User: How can a nanobody cover a protein surface where greasy side chains lie next to charged ones, without burying a charge that has no partner? The target is a polymerase nucleotidyl transferase domain-containing protein from Campylobacter.

Target sequence: MLGVTKLGLFGSYAKGKEDAFSDIDIVIETDAKKMVKSLGNPFLVVTFLDDFRKSVSDKFGVLVDICDTTSMSAQIKEELVKGAIYV

Starting nanobody: QVKLQQSGGGLVQPGGSLRLSCAASESSFFILSMGWYRQAPGNQRELVATIFSGGRIKYADSVKGRFTISRDNAKNTVYLQMNNLEPGDTAVYYCNLDVISEYLELEEYWGQGTQVTVSS

Computed backbone of the complex, before any changes:
Amino acid sequence: MLGVTKLGLFGSYAKGKEDAFSDIDIVIETDAKKMVKSLGNPFLVVTFLDDFRKSVSDKFGVLVDICDTTSMSAQIKEELVKGAIYV
Amino acid sequence: QVKLQQSGGGLVQPGGSLRLSCAASESSFFILSMGWYRQAPGNQRELVATIFSGGRIKYADSVKGRFTISRDNAKNTVYLQMNNLEPGDTAVYYCNLDVISEYLELEEYWGQGTQVTVSS
């Protein structure tokens, strides 16, 4: 188990308003201790997430942003990832 | 892990209609997109329609106005309503899923294929 506890979309893709140049905006929450244990250290977690971002970007030919909201307050989440749809 | 079960299809006369269904087994971590491709004998597989998890829909130019993609999120099922069918629509139709796994890997799944034949 990798330690990702939530996965979703936000931004234009979540609202069905994207065009050919729209970024794909992905939101995650993680159990940070579990991710570090699974991947080895905090720097490997960063590398892994960047590799994931690139794989999605390469597949769809657009920029991809990953927003980790694990440490964010409920207020900040509501502002940054408003309208997110989660699994 | 994800299994796709297609249904529908068959033989129709030109101008007829068919509805295809594709049900995904218990979903993995996240279904990013669901869609339909088709392949006629001697041709390469081509996109017919795609619906993204947020609701955006993309159609091939050749089917716009005649085909409608929709889905039932509660059942992880995608549908393709095909109206005003033409002989050129004759092909094997495949459903397709792009999935982000629980290990944050982008995975692609394909259904078994359903024959659509527009005879005349």
């Amino acid at each position: 188990m990798l330690g990702v506890t939530k996965l979703g979309l936000f931004g234009s893709y979540a609202k069905g308003k994207e065009d050919a140049f729209s970024d794909i905006d992905i939101v995650i929450e993680t159990d940070a201790k579990k991710m570090v244990k699974s991947l080895g250290n905090p720097f490997l977690v960063v590398t892994f997430l960047d590799d994931f971002r690139k794989s999605v970007s390469d597949k769809f030919g657009v920029l991809v942003d990953i927003c980790d909201t694990t440490s964010m307050s409920a207020q900040i989440k509501e502002e940054l990832v408003k309208g997110a749809i989660y699994v | 892990q994800v299994k796709l079960q297609q249904s529908g299809g068959g033989l129709v006369q030109p101008g007829g209609s068919l509805r295809l269904s594709c049900a995904a087994s218990e979903s993995s971590f996240f279904i990013l997109s669901m869609g339909w491709y088709r392949q006629a004998p001697g041709n390469q597989r081509e996109l017919v329609a795609t619906i993204f998890s947020g609701g955006r829909i993309k159609y091939a130019d050749s089917v716009k106005g005649r085909f409608t993609i929709s889905r039932d999120n509660a059942k992880n099922t995608v549908y393709l309503q095909m109206n005003n069918l033409e002989p050129g629509d004759t092909a094997v139709y495949y459903c397709n899923l792009d999935v982000i796994s629980e290990y944050l890997e982008l995975e692609e799944y394909w259904g078994q294929g359903t024959q659509v034949t527009v005879s005349s």

Expert: It has to match both shape and polarity. All structures and binding outcomes here come from computation, not measurement. Numbering runs sequentially along each chain, not by an antibody scheme. Every swap is in the binder, and each design is compared with the template, the best design so far.

User: True or false: D98L, in CDR3, is predicted to outperform the starting template.

Expert: False, it is predicted to underperform. D98 forms a salt bridge with K59 on a target helix. Leucine cannot pair with that charge, which may be why the design has no reliable pose. D98 stays.

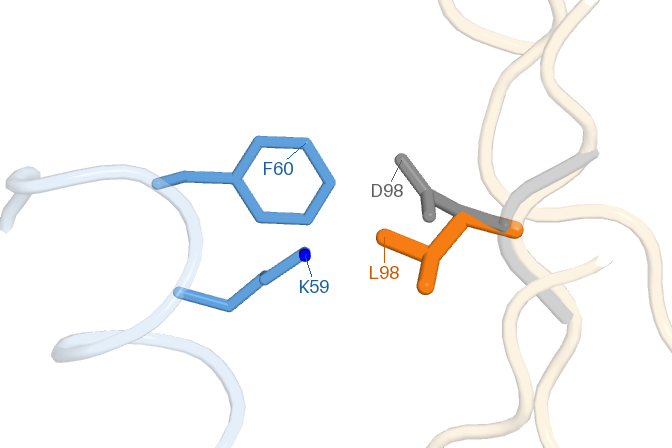
D98L beside target K59 and F60, with the old side chain gray, the new one orange and target residues blue. Throughout, dashed lines are the polar contacts of just the one model drawn; the discussion ignores those that don't recur across predictions.

User: Would F30L, in CDR1, strengthen the modelled grip?

Expert: Yes, the modelled grip strengthens, and this becomes the template. Leucine keeps phenylalanine's contacts with target L7, L9 and V87 and adds G8, suggesting that it sits more snugly against this strand. Binder I100 also reaches target I26, although binder R56 loses its salt bridge to E18.

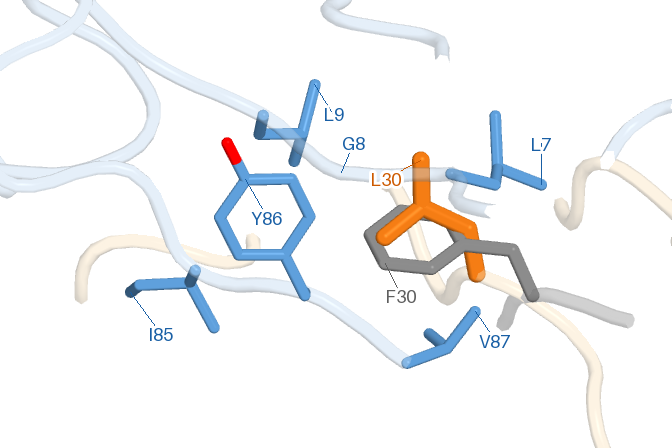
F30L with target L7, G8, L9 and V87.

User: Does G54T, in CDR2, reduce the predicted hold?

Expert: Yes, the predicted hold is reduced, so glycine stays. Its backbone hydrogen-bonds to target Y13 and G16. Threonine instead bonds to the backbone of target D23 and lies against D23 through D25, while binder R56 leaves E18 and D19. The branched side chain seems to seat the loop less favorably.

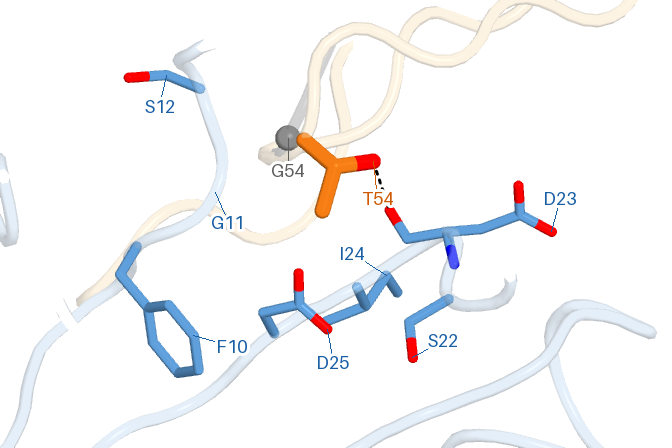
G54T with target D23, I24 and D25.

User: True or false: G54N strengthens predicted binding.

Expert: False; predicted binding is essentially unchanged, as is the template. Asparagine also bonds to the target's D23 backbone but stays against Y13, perhaps making up for glycine's lost hydrogen bonds.

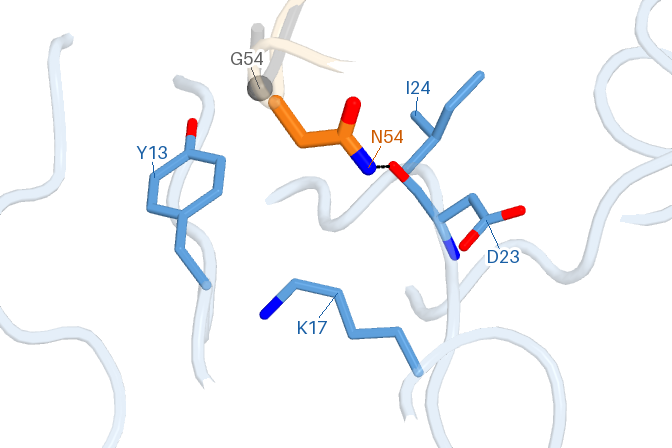
G54N with target Y13, K17, D23 and I24.

User: True or false: L32M, in CDR1, is expected to beat the template.

Expert: True, it is expected to, and M32 is carried forward. Methionine keeps leucine's contacts with target L9 and F60 and adds I24. Its longer, flexible chain plausibly fills more of the space between strand and helix, though binder I100 loses target I26.

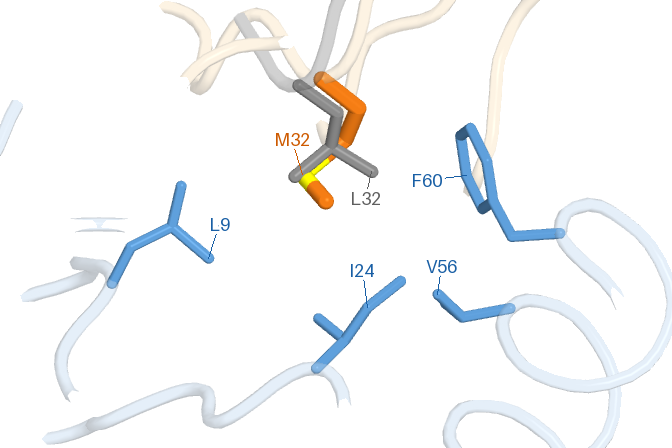
L32M with target L9, I24, V56 and F60.

User: Would L104N, in CDR3, tighten the computed grip?

Expert: No, the computed grip is far weaker, and L104 stays. Leucine nestles among target L2, V4, L7, F48 and F52. Asparagine is similar in size, but its amide would shed water and find few hydrogen-bond partners there. No credible pose emerges.

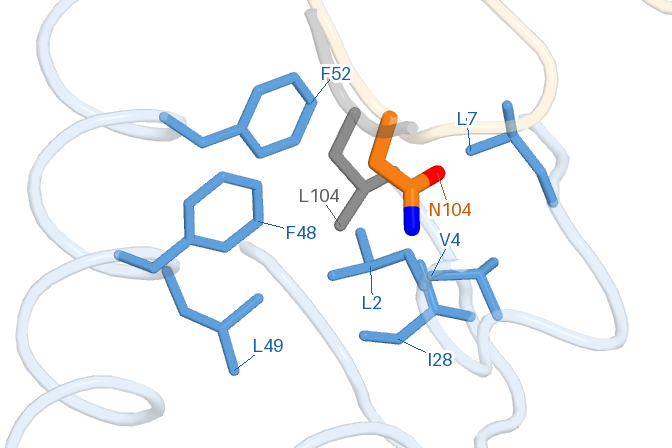
L104N with target L2, V4, L7, F48 and F52.

User: Does S33T/S53D, in CDR1 and CDR2, loosen the modelled hold?

Expert: Yes, the modelled hold drops sharply, and both serines stay. S33 only grazes target F60, and S53 grazes L9 and Y13. The new design has no dependable pose. A charge beside those greasy residues could be costly, but so could threonine's branch, and neither is isolated.

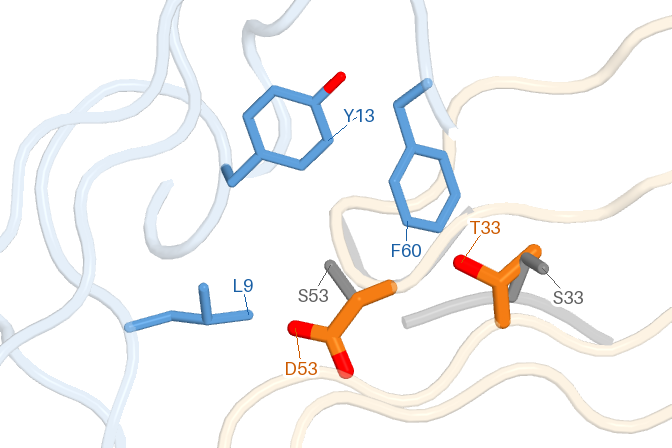
S33T/S53D with target L9, Y13 and F60.

User: True or false: L106H, in CDR3, improves predicted binding.

Expert: False; predicted binding gets much weaker, so L106 stays. Leucine rests against target K59, probably along its hydrocarbon stem. Histidine's rigid, polar ring may suit that helix face poorly, though there is no trustworthy pose to show it.

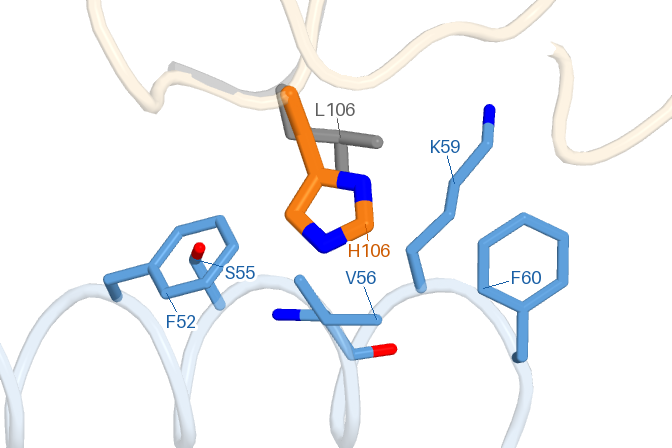
L106H with target F52, S55, V56, K59 and F60.

User: True or false: S28D/R56S/Y103G, across all three CDRs, is predicted to outperform the template.

Expert: False, the predictions tie, and the template stands. Position 28 skims target V87 either way. Serine 56 trades arginine's packing along target E18 through A20 for packing and a hydrogen bond at E18. Glycine 103 gives up tyrosine's packing on target M1 and L2. Neither large side chain appears essential, unless the effects cancel.

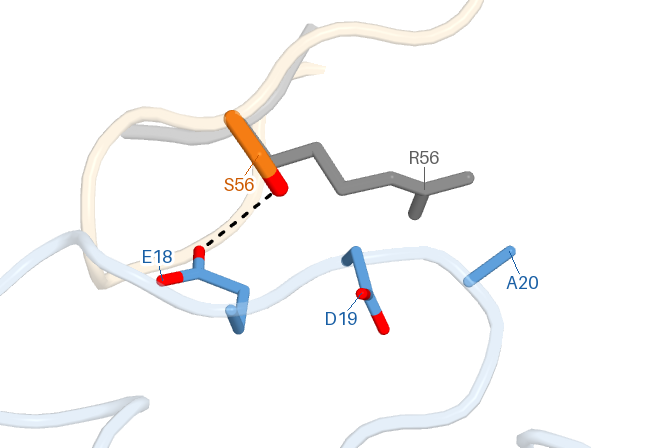
R56S with target E18, D19 and A20.

User: Would F29I/L104F, in CDR1 and CDR3, strengthen the expected grip?

Expert: No, the expected grip is far weaker, with no convincing pose, and neither swap is kept. F29 hardly meets target V87, whereas L104 is surrounded by hydrophobic target residues. A ring may be too bulky for that pocket, but F29I could also disturb its own loop.

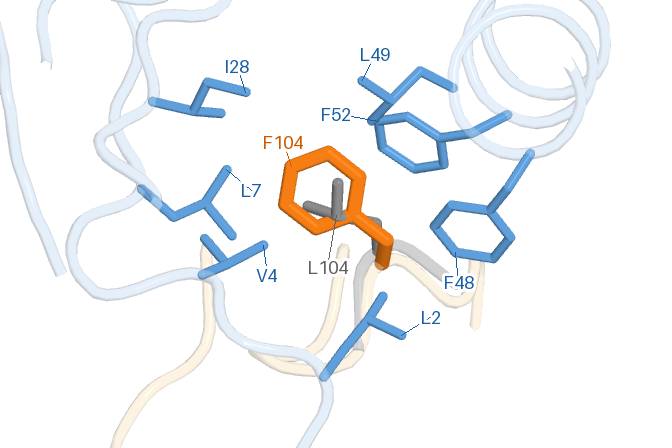
L104F with target L2, V4, L7, F48 and F52.

User: Does G54N reduce the predicted hold now that the template has M32?

Expert: No, the predicted hold is about the same, so glycine remains. Here glycine only brushes target Y13, G16 and E18. Asparagine adds a hydrogen bond to the target's S22 backbone, but losses elsewhere, including the salt bridge from binder E108 to target K59, may offset it.

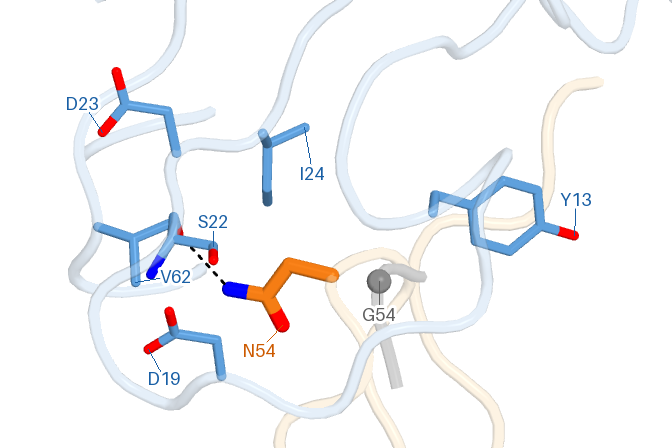
G54N with target Y13, S22, D23 and I24.

User: True or false: R56Y/I100M, in CDR2 and CDR3, strengthens computed binding.

Expert: False; computed binding gets much weaker, and both are dropped. Tyrosine leaves the target's acidic E18 and D19 to lie on A20 and F21. Methionine keeps isoleucine's contacts with target L7 and F52 and adds I26 and V56. The contacts do not explain so large a loss, and neither swap can be singled out.

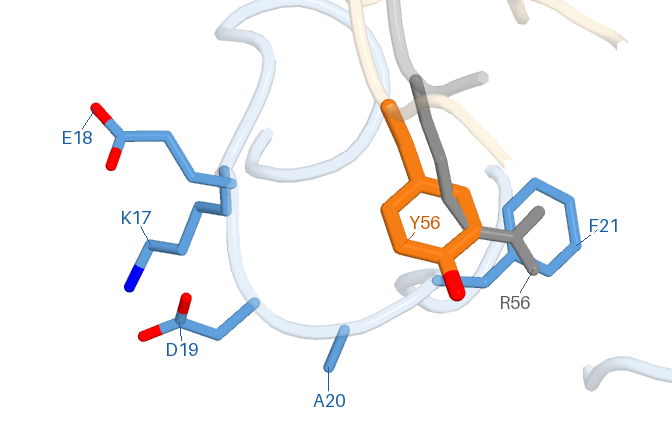
R56Y with target E18, D19, A20 and F21.

User: True or false: F29Y/E102L/Y103N is expected to outperform the template.

Expert: True, it is expected to, and all three enter the template. Position 29 still just grazes target V87. In CDR3, leucine 102 replaces a glutamate that skimmed target L2 and V4, and settles on L7, which binder L104 releases. Asparagine 103 loses tyrosine's contact with target M1 but hydrogen-bonds to the L2 backbone. Removing a charge from a greasy edge and bonding to the main chain could both help, but the credit cannot be divided.

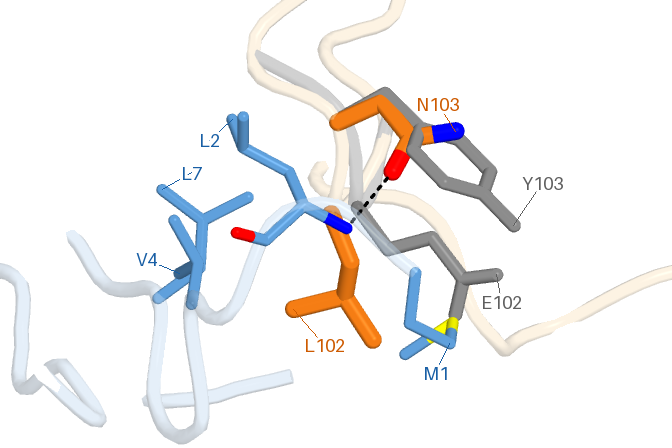
E102L/Y103N with target M1, L2, V4 and L7.

User: Would S53I strengthen the modelled grip?

Expert: No, modelled binding stays roughly where it is, and serine remains. Isoleucine presses on target L9 and Y13, which serine scarcely reaches, but binder L30 and M32 both lose L9. It seems to take over its neighbors' work.

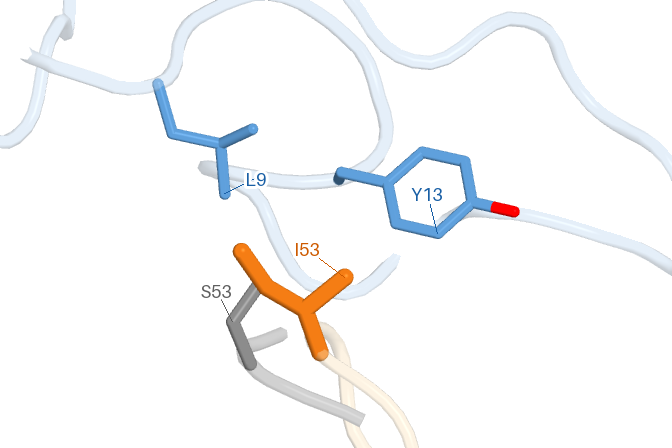
S53I with target L9 and Y13.

User: Does S53I/G54N reduce the computed hold?

Expert: No, the computed hold is about level, and the template stands. Isoleucine now meets target L9 and I24, while asparagine lies on Y13 and bonds to the A20 backbone. Binder M32 loses target L9 and binder L102 loses L7, so this too looks like an exchange.

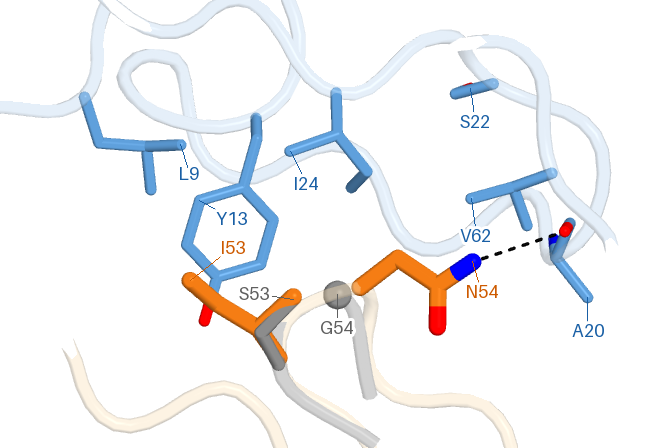
S53I/G54N with target L9, Y13, A20 and I24.

User: True or false: S33L strengthens predicted binding.

Expert: False; predicted binding is essentially unchanged, so it is not kept. Leucine turns serine's glancing touch on target F60 into proper packing, and binder L106 gains target S55 and V56. The contacts do not reveal why this brings no benefit.

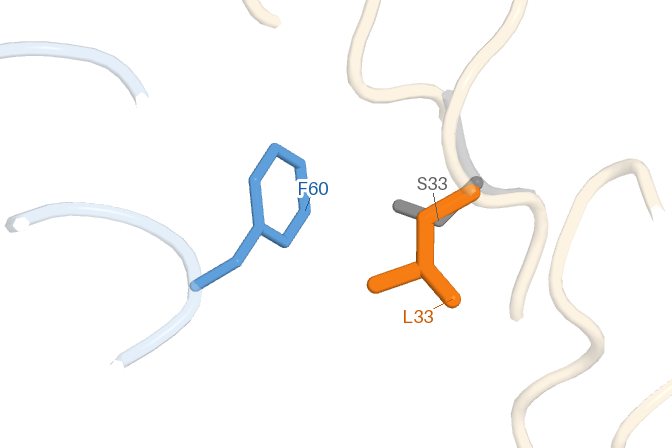
S33L with target F60.

User: True or false: L102M is predicted to beat the template.

Expert: False, the two are predicted to tie, and leucine stays. Methionine keeps target L7 and extends along V4, T5 and K6. Either greasy side chain seems adequate at this edge.

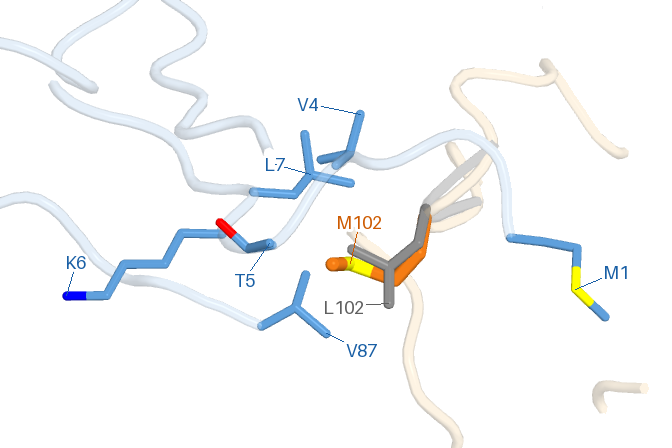
L102M with target V4, T5, K6 and L7.

User: Would M32L/G54T/I100V strengthen the expected grip?

Expert: No, the expected grip weakens, and the template stands. The pose shifts, with threonine again bonding to the target's D23 backbone. Leucine 32 exchanges target L9 and F60 for I26 and V56, and the shorter valine 100 keeps target F52 but loses L7 and V56. The result fits the separate comparisons at 32 and 54, leaving valine's share unknown.

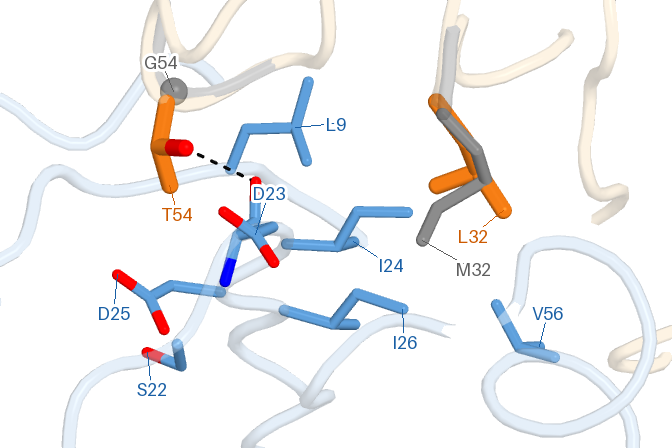
M32L/G54T with target L9, D23, I24, I26 and V56.

User: Does S33L/G54N reduce the predicted hold?

Expert: No, the predicted hold becomes firmer, and both are kept. Leucine rests on target F60 and asparagine on Y13, where serine and glycine made only light contact. Binder F52 gains target I24 and V62, and binder L106 gains S55. Neither swap helps alone in earlier designs, so they may act together to seat CDR1 and CDR2.

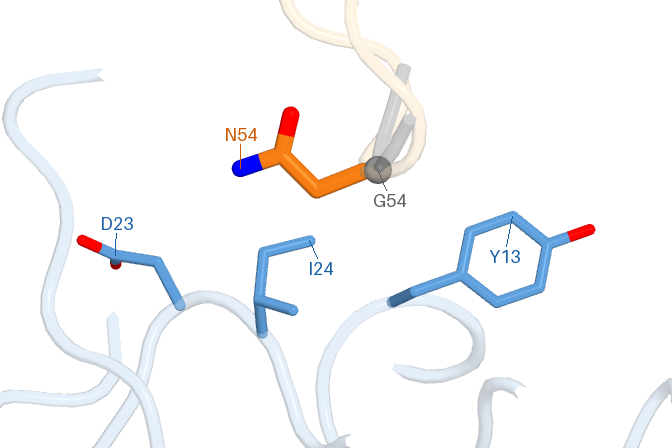
G54N with target Y13, D23 and I24.

User: Which design comes out best overall?

Expert: That one, carrying F29Y/F30L/L32M/S33L/G54N/E102L/Y103N. It is predicted to bind far better than the start, with a confidently modelled interface.

Final nanobody: QVKLQQSGGGLVQPGGSLRLSCAASESSYLIMLMGWYRQAPGNQRELVATIFSNGRIKYADSVKGRFTISRDNAKNTVYLQMNNLEPGDTAVYYCNLDVISLNLELEEYWGQGTQVTVSS

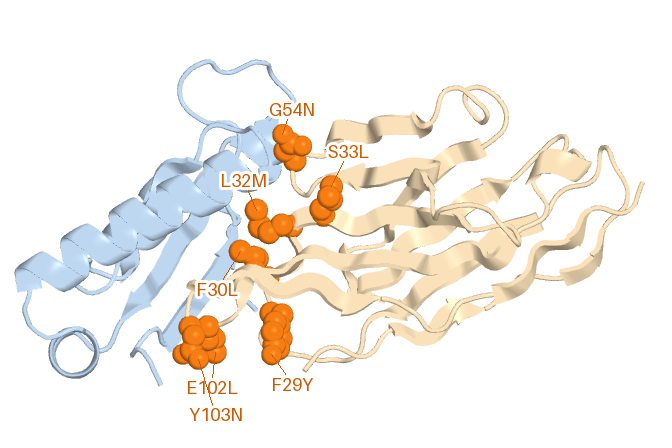
The whole final complex, with the target pale blue, the binder pale orange and side chains that differ from the start as orange spheres.

User: What does this target want from a binder?

Expert: The predictions favor well-fitted hydrophobic side chains across its strands and helices. In CDR3, they favor leucine 104 in the pocket of target L2, V4, F48 and F52, leucine 106 along the helix from S55 to F60, isoleucine 100 against target F52 and V56, and leucine or methionine 102 on L7. Binder L30 covers target L7 through L9 and V87, while binder M32, L33 and F52 gather around target F60.

Polar residues suit particular spots: asparagine 103 at the target's L2 backbone, and asparagine 54 on Y13 when paired with leucine 33. Aspartate is favored over leucine at 98, although in the final model it lies against target F60 without its original salt bridge.

The predictions argue against asparagine at 104, histidine at 106 and threonine at 54. Phenylalanine at 104, aspartate at 53 and R56Y/I100M are also suspect, though seen only as combined swaps. Extra contacts alone do not reliably improve predicted binding, especially when a new side chain displaces its neighbors.